Side-chain preferences of a nanobody designed against TsaE

The target was the bacterial tRNA threonylcarbamoyladenosine biosynthesis protein TsaE: MIVFKQSLKISKEIYKSNSPSQTQKIAAGLAAKIKSGVIALTGSLGAGKTTFTQGFAKGLGITEKVASPTFMLIRQHPIPKLEKNLYHIDLYRLEDPIDIKSLGIEEIINNPENLSLIEWAEKIKDQLPQNTIFVNIKIIAGEKRVIEVESGLV

The starting binder was a nanobody of 125 residues: QVQLQESGGGLVQAGGSLRLSCAASGRTSSIRVMGWFRQAPGKEREFVAAIYLETGRTKYVDSVKGRFTISRDNSKNTVYLEMNSLKPEDTAVYYCGAFVFSKSSGGRITVQDYWGQGTQVTVSS

Predicted structure:
Amino acid sequence: MIVFKQSLKISKEIYKSNSPSQTQKIAAGLAAKIKSGVIALTGSLGAGKTTFTQGFAKGLGITEKVASPTFMLIRQHPIPKLEKNLYHIDLYRLEDPIDIKSLGIEEIINNPENLSLIEWAEKIKDQLPQNTIFVNIKIIAGEKRVIEVESGLV
Amino acid sequence: QVQLQESGGGLVQAGGSLRLSCAASGRTSSIRVMGWFRQAPGKEREFVAAIYLETGRTKYVDSVKGRFTISRDNSKNTVYLEMNSLKPEDTAVYYCGAFVFSKSSGGRITVQDYWGQGTQVTVSS
Repeated sequence: MIVFKQSLKISKEIYKSNSPSQTQKIAAGLAAKIKSGVIALTGSLGAGKTTFTQGFAKGLGITEKVASPTFMLIRQHPIPKLEKNLYHIDLYRLEDPIDIKSLGIEEIINNPENLSLIEWAEKIKDQLPQNTIFVNIKIIAGEKRVIEVESGLV
Repeated sequence: QVQLQESGGGLVQAGGSLRLSCAASGRTSSIRVMGWFRQAPGKEREFVAAIYLETGRTKYVDSVKGRFTISRDNSKNTVYLEMNSLKPEDTAVYYCGAFVFSKSSGGRITVQDYWGQGTQVTVSS
């Protein structure tokens, strides 16, 4: 997996979800297509970012519990059958951008071989790599969500 | 690679104070964050306090703000948790945690957490 061919241009895909399980299925489908780079999750508190993260991890074959890393901001999860990690980054508790640098998170997200999924990514929007895939989760009503996937040209 | 040794737990009356210590040994130069976590019976381990070793910045869970203080002695790789105005709900096993970035010979970056064995804090009413 040394060379990546990204066929995506600037594009926007819209998915509708009526349940947490549908959100996880959408996330798992994206995990089948995306093997490297940064996926930036945005949306309000309670929109389903952690549900999406769990579905994405499951789609990669990760069986361990994927929970928010909280004040540590980052947790790694080995991906079965690949020689790489999923880096789960949750910026909910981020107060100062210096913490991104001090923890080495900047180095991780700028390495094109890494696979990173970032919750609350709007907190560092200007620091994200150019080819970041943005996933915005909007609450419609009850358990209904709209998931917008927007990718940049590599 | 990193070993953590906690001390300072015990039994104390409500309103009292304790000081926990955590000494790190091994490959300590790679530690980016150290902190304290606690686990009460039947509950998940929860964050209490952390210190970012490079900058000295500190973080606390809301329930301990103003009562607990985390500090460090970088020359000895030791962090402390000063716990004042203790309440029965502070009763838990307190774990020291360290978060490390390392690079393997294959160039893969590993983010790894290390934990101590825990020290019991019991606050009686």

The site on TsaE comprised a hydrophobic patch (Phe71, Met72, Ile74, Leu103 and Ile108), strand residues including Arg75, Gln76 and Tyr87, and the acidic Glu95, Asp96, Asp99 and Glu107. Numbering is sequential along each chain and follows no antibody scheme. All structures and binding outcomes here were computed, and none was measured. Each variant carried one swap made on the current lead, initially the starting design.

The D113E swap lengthened a CDR3 aspartate that formed a salt bridge with target Arg75. After it, the binder was predicted to bind more loosely. The variant could not be placed reliably on TsaE, so no contacts explained the loss.

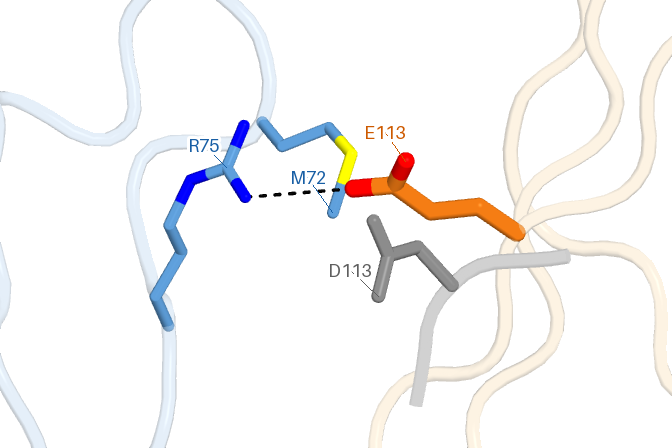
D113E beside target Met72 and Arg75, with the old side chain in gray, the new one in orange and target residues in blue. In every panel, a dashed line is a polar contact in that particular model; the discussion ignores those that don't recur across predictions.

R108D reversed the charge of CDR3 Arg108, which hydrogen-bonded to the backbone of target Glu83 and lay against Glu83 and Lys84. I read the prediction as a non-event for binding. The aspartate only grazed target Asn85, Tyr87 and Asn114, suggesting that the arginine's contacts were dispensable.

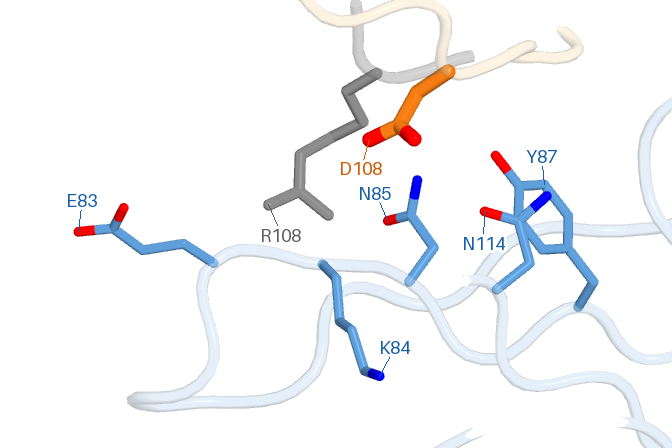
R108D with target Glu83, Lys84, Asn85, Tyr87 and Asn114.

R108T replaced the same arginine, beside target Glu83 and Lys84, with a small neutral residue. Once it was in place, the binder was expected to bind as before. Threonine merely brushed target Tyr87, again implying that the old contacts added little.

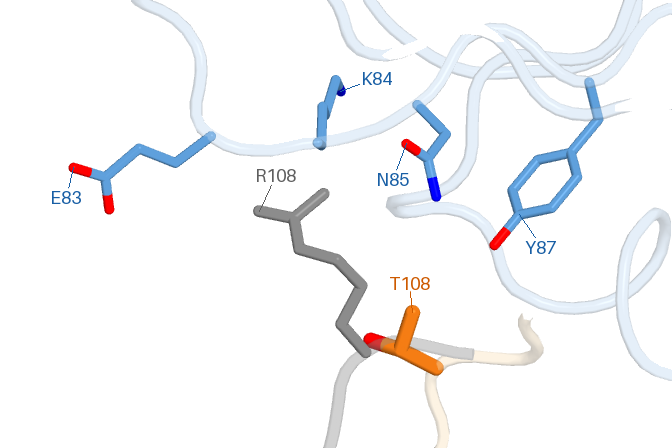
R108T with target Glu83, Lys84, Asn85 and Tyr87.

In CDR1, R32K replaced an arginine that hydrogen-bonded to the backbone of target Ser102 and rested on Leu103. If tested, this variant would be expected to come out level with the current lead. Lysine made only glancing contact with both residues, so a long, basic side chain seemed sufficient even without the hydrogen bond.

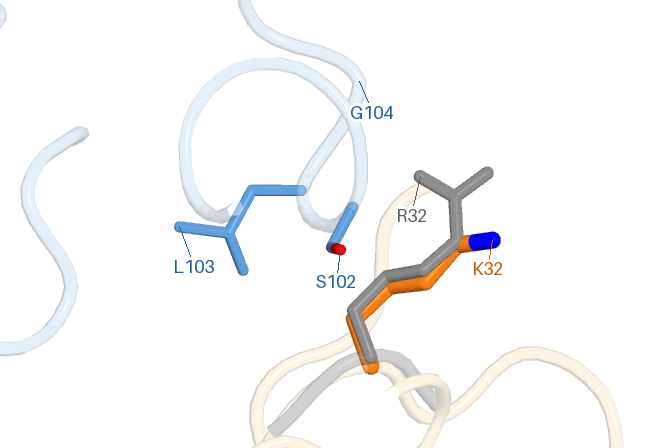
R32K near target Ser102, Leu103 and Gly104.

R108K exchanged the arginine lying against target Glu83 and Lys84 for another basic residue. For this variant, binding was expected to be stronger, and it became the current lead. The lysine itself scarcely reached target Asn85. Elsewhere, binder Tyr52 gained contact with target Ser102, binder Phe99 took over from Phe101 against target Leu103, and binder Asp113 lost its salt bridge. The benefit may have come from this rearrangement, since the lysine's own contacts did not explain it.

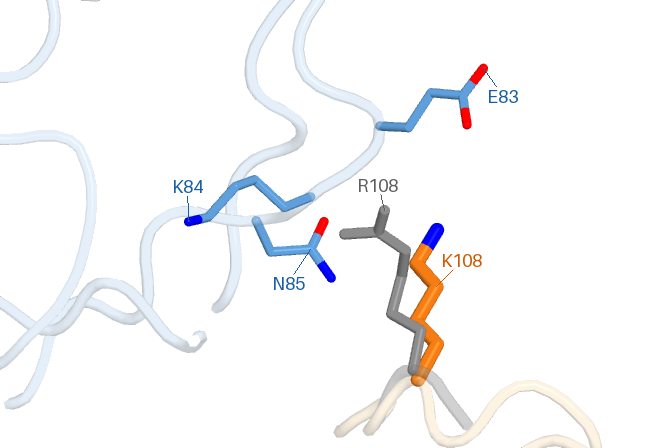
R108K beside target Glu83, Lys84 and Asn85.

F101L removed a CDR3 aromatic ring that covered target Gly104, Glu107 and Ile108. After this swap, predicted binding was about the same, and Phe101 was retained. Leucine kept only the Gly104 contact, which suggested that the ring was not essential.

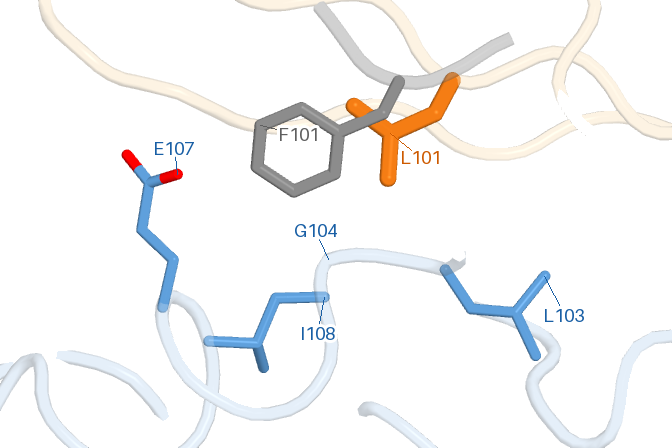
F101L with target Leu103, Gly104, Glu107 and Ile108.

K103H altered CDR3 Lys103, which in the current lead lay against target Glu107 and formed a salt bridge with it. The prediction amounted to a loss for binding. Histidine, shorter and mostly uncharged, hardly reached the glutamate, so the broken ion pair was the likely cause. Other contacts also shifted, with binder Arg32 and Tyr52 losing their hold on target Ser102.

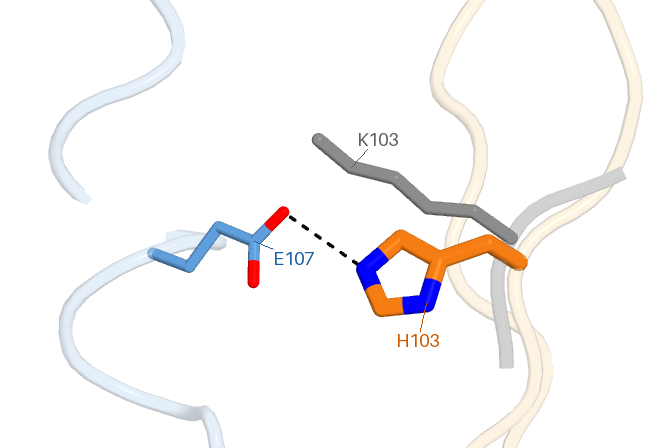
K103H beside target Glu107.

R32S shortened the CDR1 arginine that hydrogen-bonded to the backbone of target Ser102. Once serine was in place, the binder was modelled as binding more loosely. Serine found no stable partner and the binder shifted, redistributing its Phe99 and Phe101 contacts across the hydrophobic patch. Since lysine had been tolerated, length or positive charge here probably helped to orient the binder.

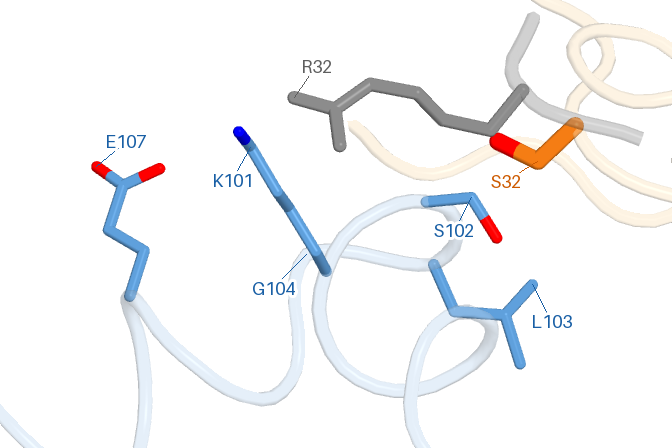
R32S with target Lys101, Ser102, Leu103, Gly104 and Glu107.

F99R put arginine in place of a CDR3 phenylalanine seated on target Met72, Ile74 and Leu103. In a test, this variant would be expected to fall far behind the current lead. No dependable binding arrangement emerged, plausibly because burying a charge among nonpolar side chains is costly.

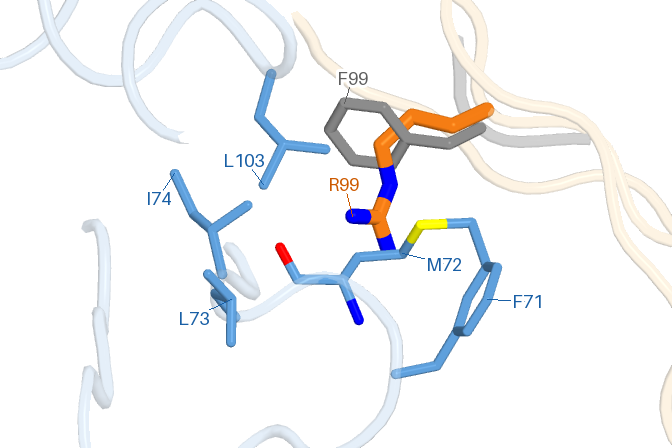
F99R laid onto the earlier design's pose, with target Phe71, Met72, Leu73, Ile74 and Leu103.

R57A truncated a CDR2 arginine that formed salt bridges with target Asp96 and Asp99 and touched Ile98. For this variant, binding was predicted to be far weaker than the current lead's. Its position on the target was uncertain, but alanine cannot pair with either aspartate, so an electrostatic anchor had probably been removed.

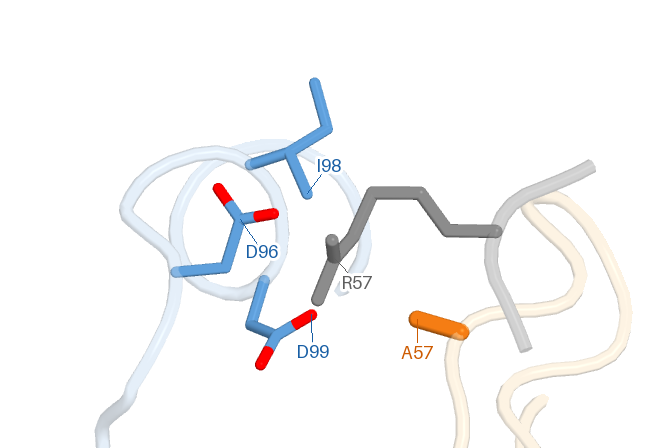
R57A with target Asp96, Ile98 and Asp99.

T55W placed tryptophan at a CDR2 threonine that only skimmed target Ser102. After this swap, the binder was expected to bind much more loosely. The complex could not be modelled with confidence, leaving crowding by the large indole ring as one unconfirmed explanation.

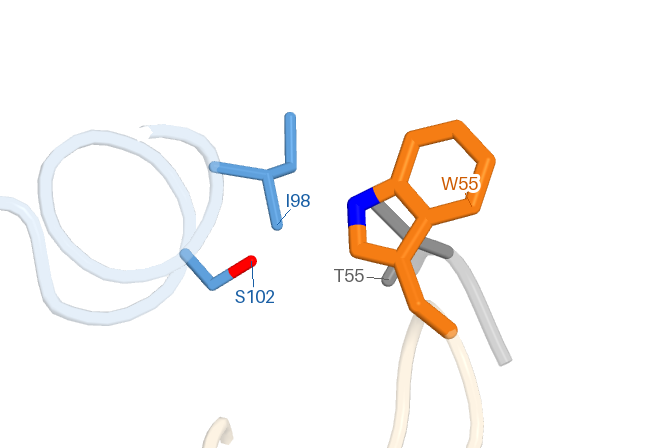
T55W near target Ile98 and Ser102.

D113Y replaced CDR3 Asp113, which by then made only faint contact with target Met72. I read the prediction as a large gain for binding, and the R108K/D113Y design became the current lead. Tyrosine lay against target Met72 and hydrogen-bonded to the backbones of Met72 and Ile74. Binder Phe37 also gained contact with Met72 as binder Phe99 lost it. An uncharged ring bearing a hydroxyl apparently suited this edge of the hydrophobic patch better than either acidic residue had.

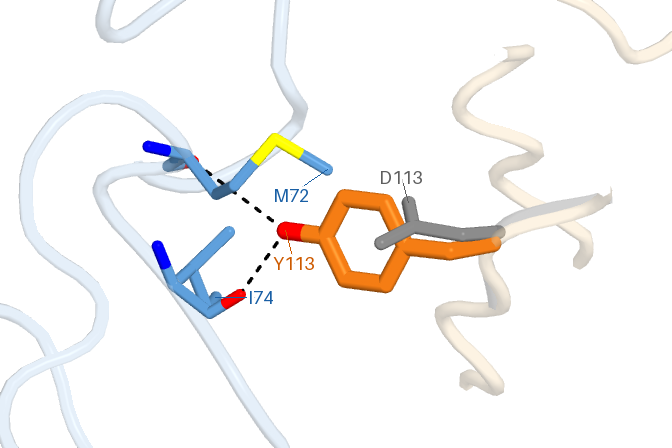
D113Y beside target Met72 and Ile74.

I109M changed a CDR3 isoleucine that rested on target Glu107 and Ile108 while its backbone hydrogen-bonded to target Tyr87. Once methionine was adopted, the binder was predicted to bind more tightly, and this variant became the current lead. Methionine kept those contacts and also reached target Asn111, while binder Val111 gained contact with target Arg75. The longer, unbranched side chain probably followed the surface more closely.

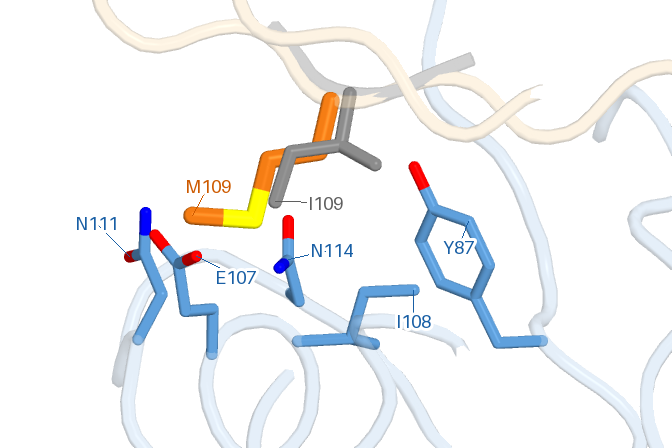
I109M with target Tyr87, Glu107, Ile108, Asn111 and Asn114.

F101I substituted isoleucine for the CDR3 ring over target Gly104, Glu107 and Ile108. If tested, it would be expected to finish far behind the current lead. Isoleucine only grazed target Leu103, Gly104 and Ile108, and binder Val111 lost its contact with target Arg75. Because leucine had been tolerated in an earlier lead, the fault may have lain in isoleucine's branching close to the backbone.

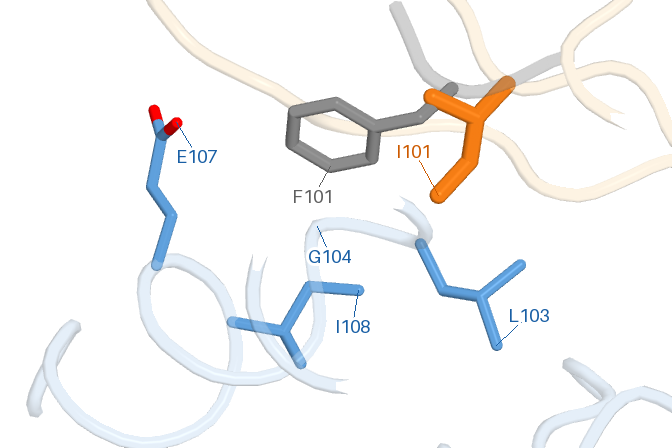
F101I with target Leu103, Gly104, Glu107 and Ile108.

K103S put serine in place of the CDR3 lysine paired with target Glu107. For this variant, computed binding was far weaker than the current lead's. No reliable placement was found, but the result agreed with the histidine swap in suggesting that this salt bridge mattered.

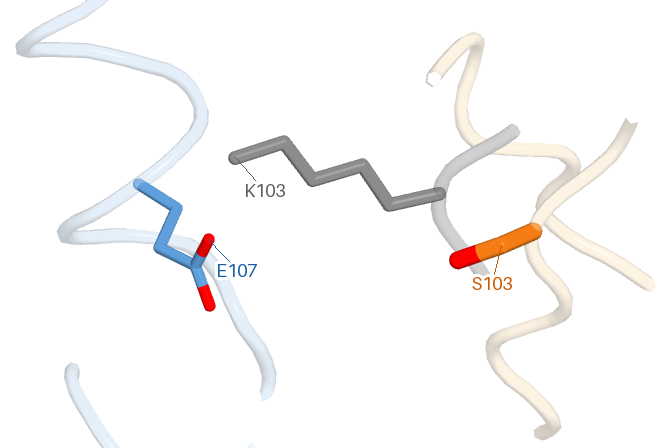
K103S laid onto the earlier design's pose, with target Glu107.

The best design overall was R108K/I109M/D113Y, which had a confidently modelled interface and was predicted to bind far better than the starting nanobody: QVQLQESGGGLVQAGGSLRLSCAASGRTSSIRVMGWFRQAPGKEREFVAAIYLETGRTKYVDSVKGRFTISRDNSKNTVYLEMNSLKPEDTAVYYCGAFVFSKSSGGKMTVQYYWGQGTQVTVSS

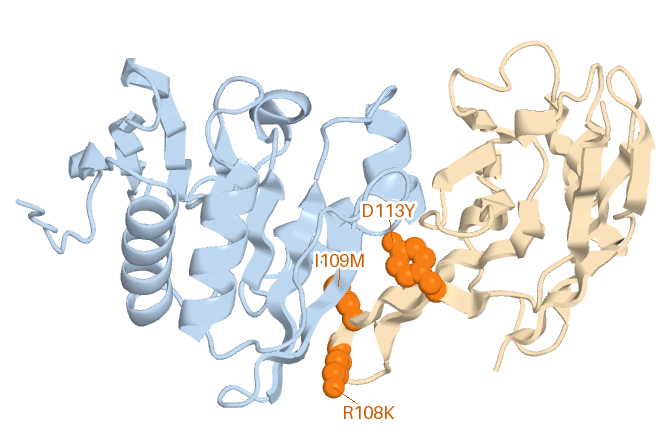
The whole final complex, with TsaE in pale blue, the binder in pale orange and the R108K/I109M/D113Y side chains as orange spheres.

Taken together, the predictions favored a binder that covered the hydrophobic patch with nonpolar side chains and met the nearby acids with basic ones. Binder Phe99 lay on target Ile74 and Leu103, binder Val33 and Phe37 on target Met72, and binder Phe47 on target Phe71. Tyrosine was preferred at binder position 113, where in the final design it touched target Met72 and hydrogen-bonded to the Ile74 backbone. Methionine was preferred at binder position 109, whose backbone, with that of Val111, held target Tyr87 and Gln76. The favored charge pairs joined binder Arg57 to target Asp96 and Asp99, and binder Lys103 to target Glu107.

Elsewhere on the binder, the predictions favored a long, basic residue at 32, phenylalanine or leucine at 101 and, for less clear reasons, lysine at 108. They argued against removing the positive charge at 32, 57 or 103, and against arginine at 99, tryptophan at 55, isoleucine at 101 and glutamate at 113.